# Substitutions in a nanobody modelled against a caspase-1-A-like protein

The target was a caspase-1-A-like protein from Acipenseroidei, the sturgeons and paddlefishes, and the sequence used may represent a single domain of it.

Target sequence: MYLFSHAVFFSVCRSSQPPVQRLMAMRKDFIEGVNVSVIGSLLDDLLQIRVLNDSEVEAVKQGETCTSAKARNLIDMVRKKGSEASKALLSKLEKRDPMFYKSLETV

The site was largely helical and rich in charged side chains. It included a loop bearing Arg50 and Val51, the nearby Ile49 and Glu56, the stretch from Lys80 to Ala85, and the helical residues Lys92 and Lys95. The binder was a 119-residue nanobody (VHH).

Starting binder sequence: QVQLAETGGGLVQPGGARTLSCAASESIAGFSLMGWYRQAPGKPRELVAEITSDGYRNYGDSLKGRFTISRDNAANTVNLQMNNLAPEDTALYYCNAVLWLEDGALEYWGQGTQVTVSS

In the starting design, CDR1 reached the target's Glu84, CDR2 lay along its residues 80 to 83, and CDR3 extended from its Arg50 loop to Lys95. Residues are numbered sequentially along each chain, not by an antibody convention, and all substitutions were in the binder. Every structure and binding outcome described here was computed, not measured.

## 1. Leu33→Phe

Leu33, in CDR1, made only marginal contact with the target's Arg50. By the model's reckoning, the Phe mutant was a far weaker binder than the starting design. It could not be placed reliably on the target, possibly because a rigid ring needed more room than this position offered.

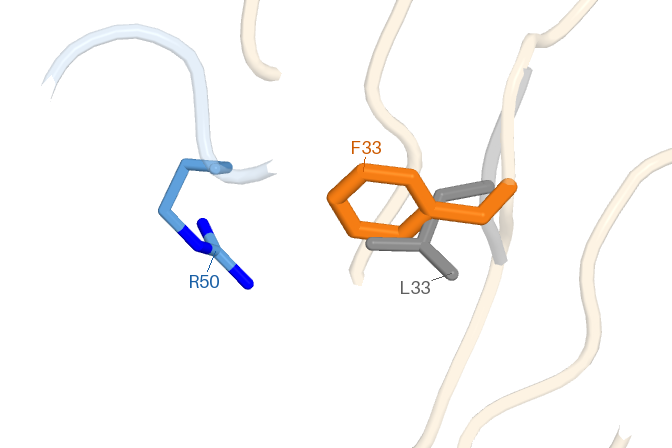
Leu33→Phe near Arg50, overlaid on the earlier design's pose, with the old side chain in gray, the new in orange and the target's residue in blue. Each close-up shows one of several predicted models, with close polar atoms joined by dashes; the description keeps to bonds found in a majority of the models.

## 2. Asn96→Tyr

Asn96, at the base of CDR3, hydrogen-bonded to the target's Arg50. Predicted binding after the substitution was much worse than that of the starting design, and no dependable complex emerged. The much larger tyrosine may have crowded the space in which the arginine sat.

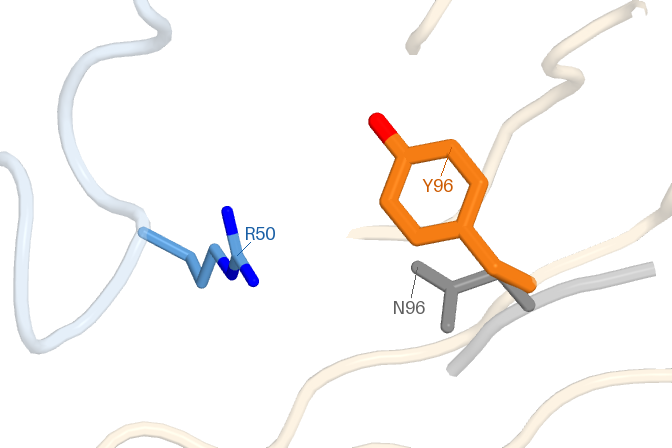
Asn96→Tyr beside the target's Arg50.

## 3. Ser32→Ala

The CDR1 residue Ser32 formed a hydrogen bond with the target's Glu84. Relative to the starting design, computed affinity decreased with alanine, and the binding mode became uncertain. Alanine is essentially serine without its hydroxyl, which suggested that donating a hydrogen bond to the carboxylate mattered.

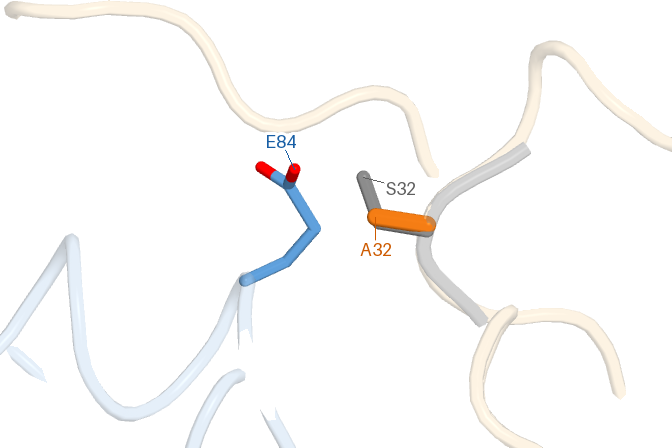
Ser32→Ala beside the target's Glu84.

## 4. Tyr56→Thr

Tyr56, in CDR2, rested against the target's Lys80 and Lys81. With threonine in its place, the interaction was expected to weaken greatly, and the model settled on no clear arrangement. An aromatic face can cover the long aliphatic stems of lysines, and threonine was probably too short to do so.

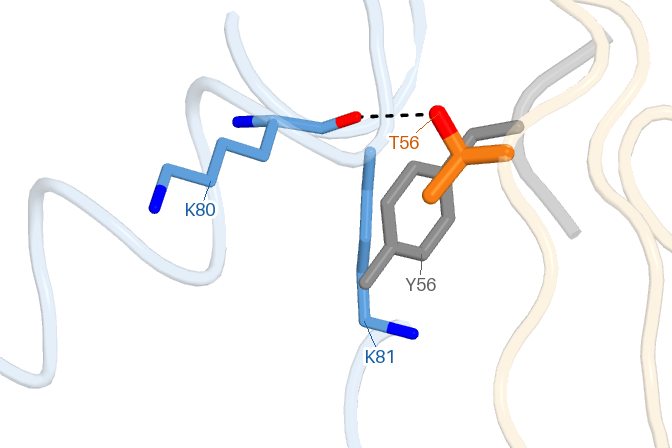
Tyr56→Thr with the target's Lys80 and Lys81.

## 5. Asn58→Thr

Asn58, also in CDR2, hydrogen-bonded to the target's Glu56. The change to threonine was predicted to help binding greatly, and this mutant replaced the starting design as the best design so far.

Thr58 only grazed the target's Asn53, Glu56 and Lys81, but the binder's Glu50 gained a salt bridge with the target's Arg50. The compact side chain may have let the surfaces settle more favorably, outweighing the lost hydrogen bond.

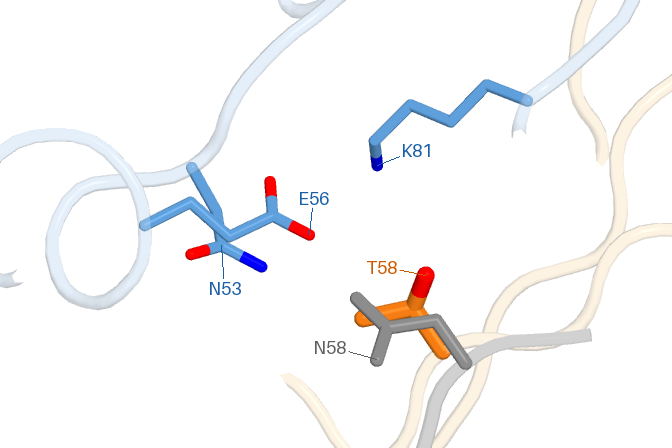
Asn58→Thr among the target's Asn53, Glu56 and Lys81.

## 6. Ser32→Val and Glu102→Gln

Ser32 hydrogen-bonded to the target's Glu84, while Glu102, in CDR3, lightly touched its Ser91, Lys92 and Lys95. The model rated the double mutant a far weaker binder than the best design so far and gave it no trustworthy placement. Loss of the hydroxyl could have contributed, as with Ala32, but so could removal of a negative charge near the lysines.

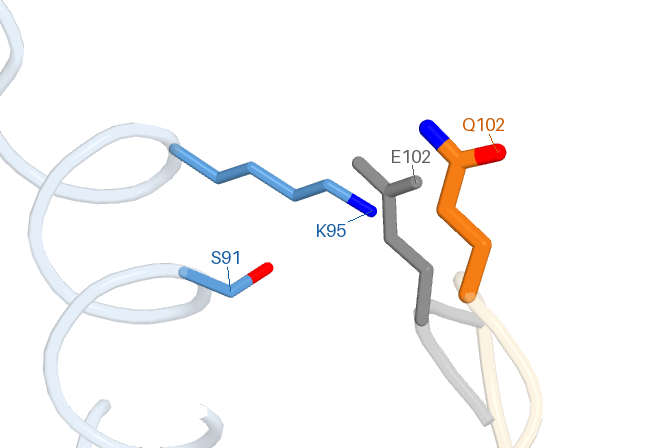
Glu102→Gln with the target's Ser91 and Lys95.

## 7. Gly104→Ser

Gly104, in CDR3, had only slight contact with the target's Ile49. Predicted binding with serine was on par with that of the best design so far, and the substitution was not retained. Ser104 remained peripheral, which probably explained its tolerance. The binder's Val98 and Glu107 gained packing against the target's Arg50, without evident benefit.

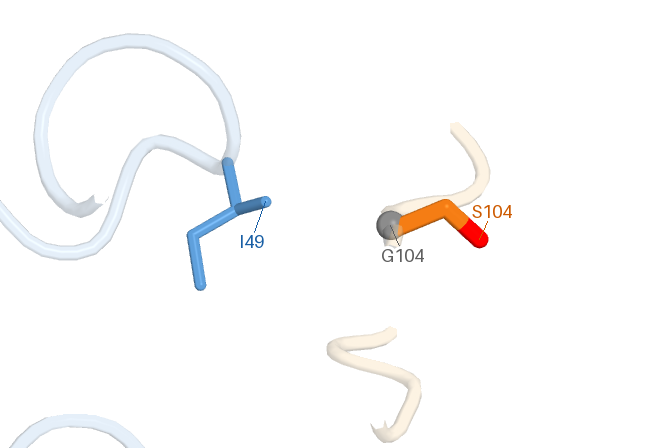
Gly104→Ser near the target's Ile49.

## 8. Leu33→Ile and Ser53→Asp

Leu33 brushed the target's Arg50, and Ser53, in CDR2, brushed its Glu84. Computed affinity fell sharply from that of the best design so far, with no credible complex obtained. Aspartate may have been repelled by Glu84, or the β-branched isoleucine may have fitted poorly. The two effects could not be separated.

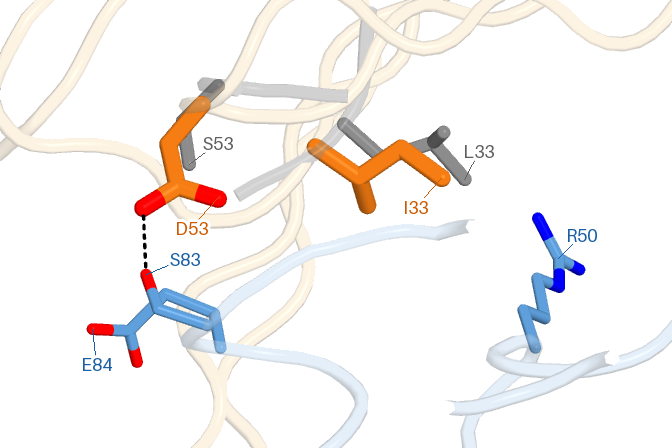
Leu33→Ile and Ser53→Asp with the target's Arg50, Ser83 and Glu84.

## 9. Leu33→Phe

This substitution was now made in the Thr58 background, where Leu33 still lay at the margin of the target's Arg50. The interaction was expected to weaken greatly relative to the best design so far, and placement was again unreliable. The same result in both backgrounds supported a poor fit for the ring at position 33.

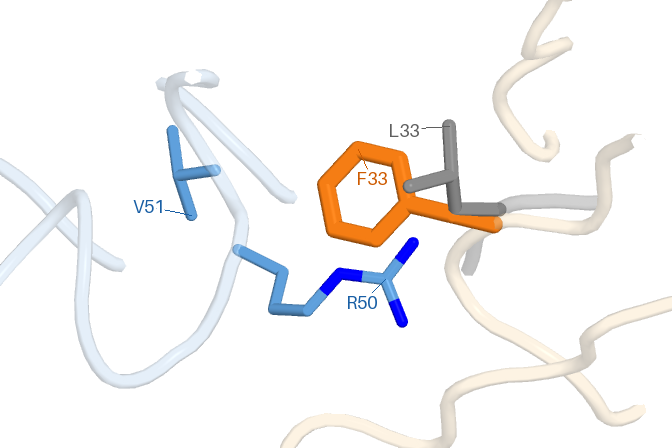
Leu33→Phe near the target's Arg50 and Val51.

## 10. Glu102→Asp and Gly104→Ser

Glu102 skimmed the target's Ser91, Lys92 and Lys95, and Gly104 its Ile49. Together the changes were predicted to be neutral for binding, and the best design so far was unchanged.

Both new residues kept those light contacts. Elsewhere, the binder's Ser53 and Thr58 gained hydrogen bonds to the target's Glu84 and Lys81, respectively. Aspartate preserved the negative charge, which may have mattered more than side-chain length at position 102.

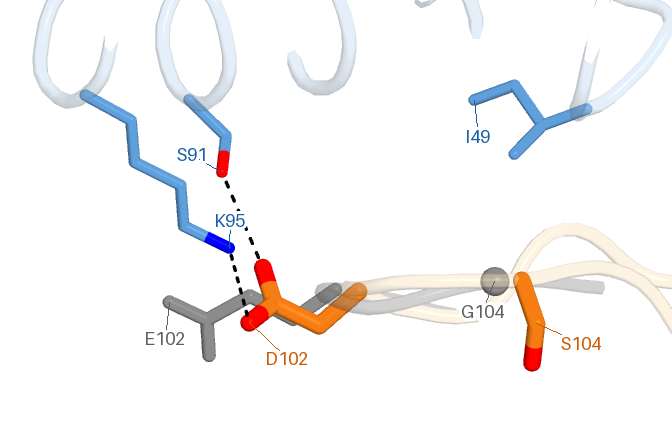
Glu102→Asp and Gly104→Ser with the target's Ile49, Ser91 and Lys95.

## 11. Glu50→Trp

The binder's Glu50, in CDR2, formed a salt bridge with the target's Arg50. By the model's estimate, the Trp mutant bound far more weakly than the best design so far, and its orientation was unresolved. Tryptophan both removed the charge and added considerable bulk, either of which could have disrupted the interface.

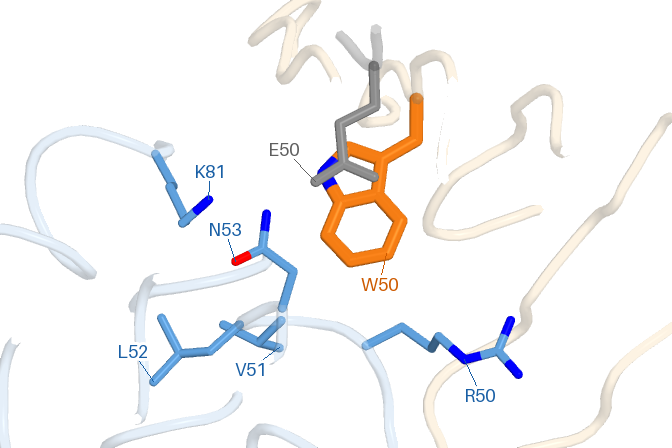
Glu50→Trp with the target's Arg50, Val51, Leu52, Asn53 and Lys81.

## 12. Leu33→Met and Gly104→Ser

Leu33 and Gly104 made glancing contacts with the target's Arg50 and Ile49, respectively. Predicted binding after the two substitutions was better than that of the best design so far, and both were carried forward.

Their own contacts stayed slight, but others shifted. The binder's Glu102 gained a salt bridge with the target's Lys95, and its Asp103 a backbone hydrogen bond to the target's Gln48. Its Trp100 switched backbone hydrogen-bond partners from the target's Ile49 to Arg50. That arginine lost its packing with the binder's framework residue Tyr37 and its hydrogen bond with Asn96.

Because Ser104 alone had been neutral, the gain probably came from Met33, by itself or together with the serine. A flexible, unbranched chain may have fitted where a ring could not.

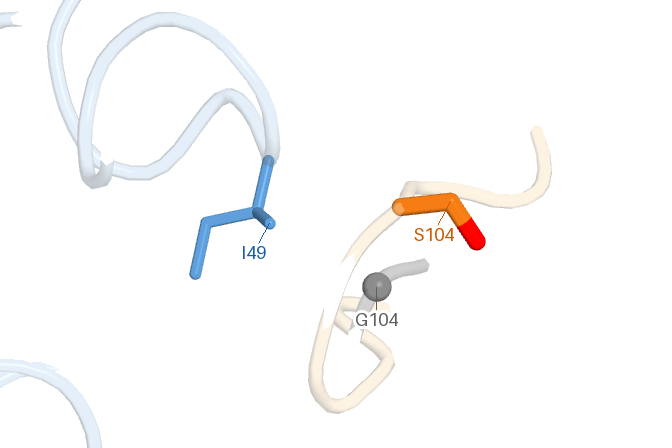
Gly104→Ser beside the target's Ile49.

## 13. Asp54→Thr

Asp54, in CDR2, lay against the target's Gly82 and hydrogen-bonded to the backbone of its Ser83. With threonine, computed affinity dropped far below that of the best design so far.

Thr54 bonded instead to the backbone of the target's Lys81, while the binder's Thr52 lost its own bond there and Glu102 lost its links to the target's Lys92 and Lys95. New hydrogen bonds from the binder's Asp61, Asn96 and Trp100 did not compensate. Aspartate may have held CDR2 in register by accepting a hydrogen bond at the start of a target helix.

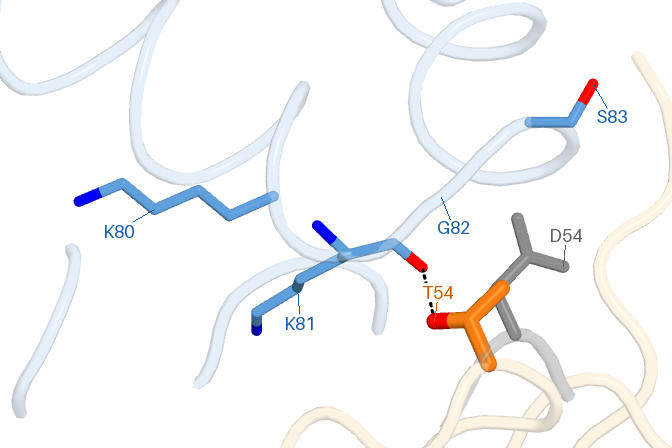
Asp54→Thr with the target's Lys80, Lys81, Gly82 and Ser83.

## 14. Thr58→Arg and Asp103→Gly

Thr58 grazed the target's Glu56 and Lys81. Asp103, in CDR3, made a salt bridge with the target's Lys92 and a backbone hydrogen bond to its Gln48. The interaction was expected to be much weaker than in the best design so far, and no convincing complex was found. Arginine may have been too large or repelled by Lys81, while glycine removed a charge pair and could have loosened the loop. Neither was tested alone.

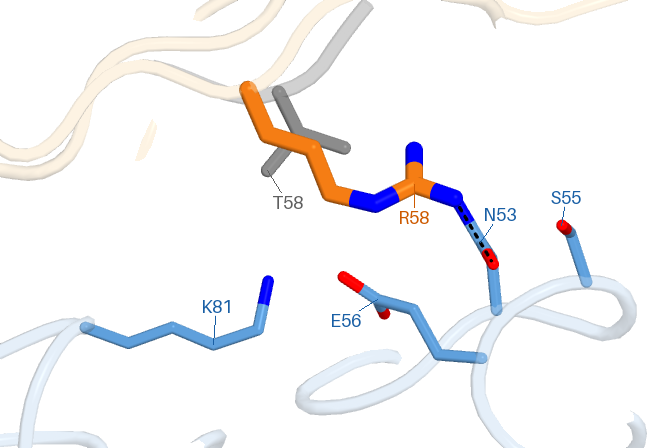
Thr58→Arg with the target's Asn53, Ser55, Glu56 and Lys81.

## 15. Trp100→Leu

Trp100, in CDR3, covered the target's Arg50, Val51, Glu84 and Ala85 and hydrogen-bonded to the Arg50 backbone. The change to leucine was predicted to hurt binding severely relative to the best design so far.

Leu100 retained packing only with Val51 and Glu84. The binder's Met33 gained packing with Arg50, but its Ala105 lost it, and its Glu102 and Asp103 lost their backbone hydrogen bonds. Leucine probably filled too little of this patch to support the rest of CDR3.

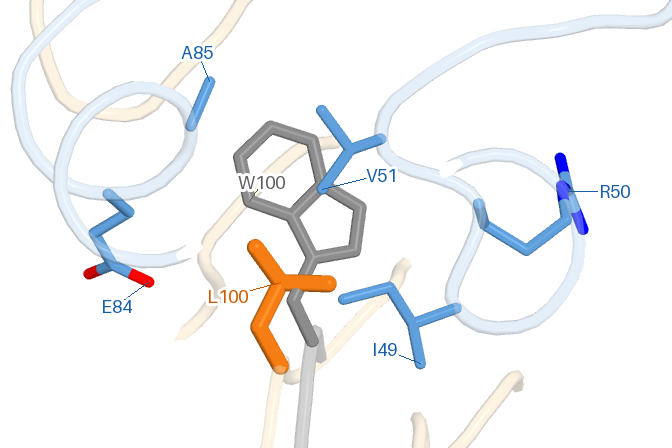
Trp100→Leu with the target's Ile49, Arg50, Val51, Glu84 and Ala85.

## 16. Thr52→Leu

Thr52, in CDR2, sat against the target's Lys81 and hydrogen-bonded to its backbone. The model judged the Leu mutant a much weaker binder than the best design so far.

Leu52 kept the packing but could not make the hydrogen bond, the likely cause of the decline. The binder's Ala105 also lost its packing with the target's Arg50, although its Asn96 and Trp100 regained hydrogen bonds to the target's Arg50 and Ile49, respectively.

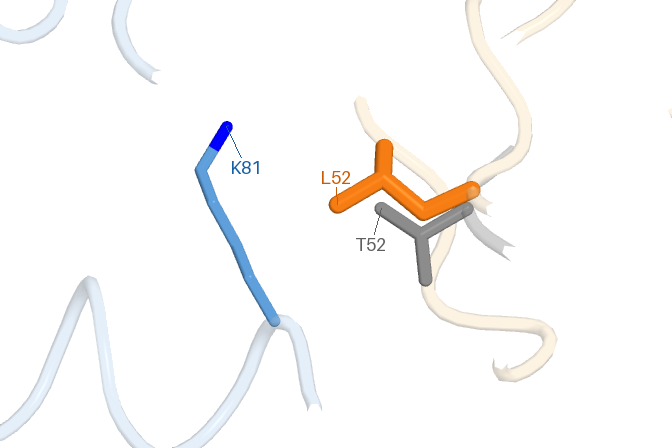
Thr52→Leu beside the target's Lys81.

## 17. Trp100→Phe

Trp100 spanned the target's Arg50, Val51, Glu84 and Ala85, with a hydrogen bond to the Arg50 backbone. Predicted binding with phenylalanine was better than that of the best design so far, and the substitution was kept.

Phe100 gave up the hydrogen bond and the packing with Ala85 but, unlike leucine, stayed against Arg50 as well as Val51 and Glu84. A flat aromatic face therefore seemed more important than the hydrogen bond. The contacts did not explain why the smaller ring outperformed tryptophan.

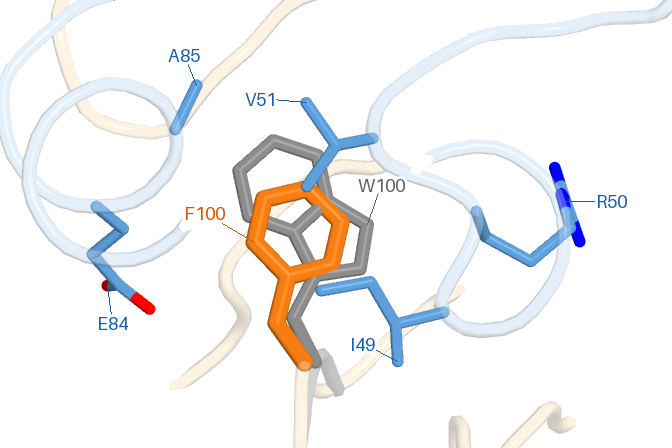
Trp100→Phe with the target's Ile49, Arg50, Val51, Glu84 and Ala85.

## 18. Ser32→Asp

Ser32 still hydrogen-bonded to the target's Glu84. With aspartate, computed affinity decreased greatly from that of the best design so far, and the complex could not be modelled reliably. Like alanine and valine, aspartate lacked the hydroxyl donor, and it probably added repulsion between carboxylates.

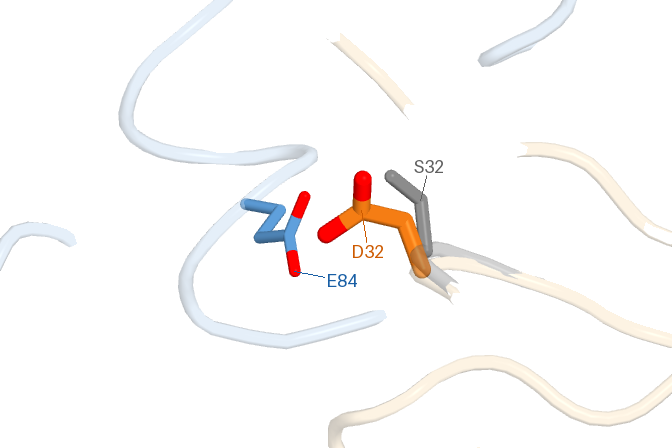
Ser32→Asp near the target's Glu84, overlaid on the earlier design's pose.

## 19. Ser104→Val

Ser104 lay at the edge of the interface, just reaching the target's Gln48 and Ile49. With valine, the interaction was expected to weaken relative to the best design so far.

Val104 made the same faint contacts, and the binder's Asp54 gained packing with the target's Ser83, so the contacts did not account for the loss. A β-branched residue may have suited the loop conformation less well than glycine or serine.

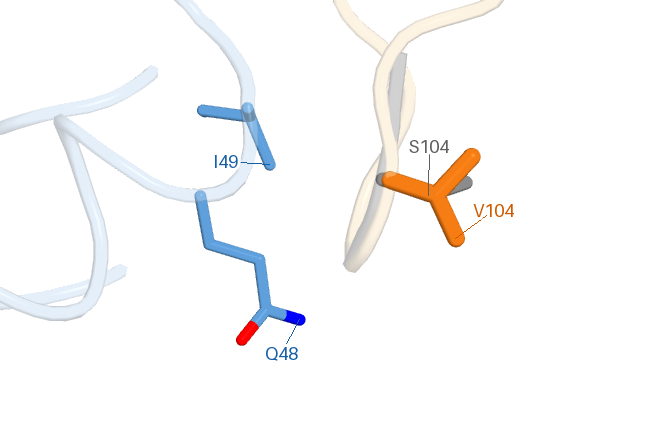
Ser104→Val near the target's Gln48 and Ile49.

## The final design and what the target favored

The best design overall was mutant 17, which carried Leu33→Met, Asn58→Thr, Trp100→Phe and Gly104→Ser. Its interface was modelled with confidence, and it was predicted to bind far better than the starting design.

Final binder sequence: QVQLAETGGGLVQPGGARTLSCAASESIAGFSMMGWYRQAPGKPRELVAEITSDGYRTYGDSLKGRFTISRDNAANTVNLQMNNLAPEDTALYYCNAVLFLEDSALEYWGQGTQVTVSS

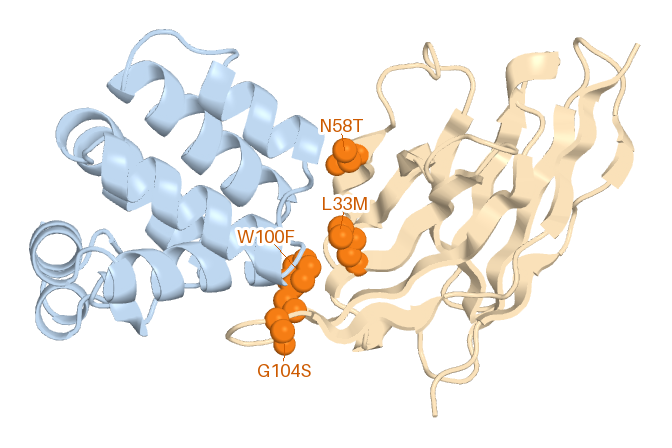
The final complex, with the target in pale blue, the binder in pale orange and side chains that differ from the start as orange spheres.

The predictions favored a binder that enclosed the target's Arg50. In the final design, the binder's Tyr37 hydrogen-bonded to it, Glu107 formed a salt bridge with it, and Val98, Phe100 and Ala105 lay against it. Of these, only position 100 was varied, and it called for an aromatic ring, preferably phenylalanine, reaching across to the target's Val51 and Glu84.

Along the target's Lys80 to Glu84, the predictions favored short polar binder residues: Ser32 for Glu84, Thr52 for the Lys81 backbone and Asp54 for Ser83, with the ring of Tyr56 covering Lys80 and Lys81. The binder's acidic Glu102 and Asp103 complemented the region around the target's Lys92 and Lys95, although neither was changed alone. At more lightly contacting binder positions, the preferred residues were a compact threonine at 58, a flexible methionine at 33, and serine or glycine at 104.

The models argued against bulky rings at binder positions 33, 50 and 96, loss of the hydroxyls at 32 and 52, loss of the rings at 56 and 100, and added negative charge beside the target's Glu84. Extra hydrogen bonds were an unreliable guide, since each predicted improvement gave one up and some much poorer mutants gained them.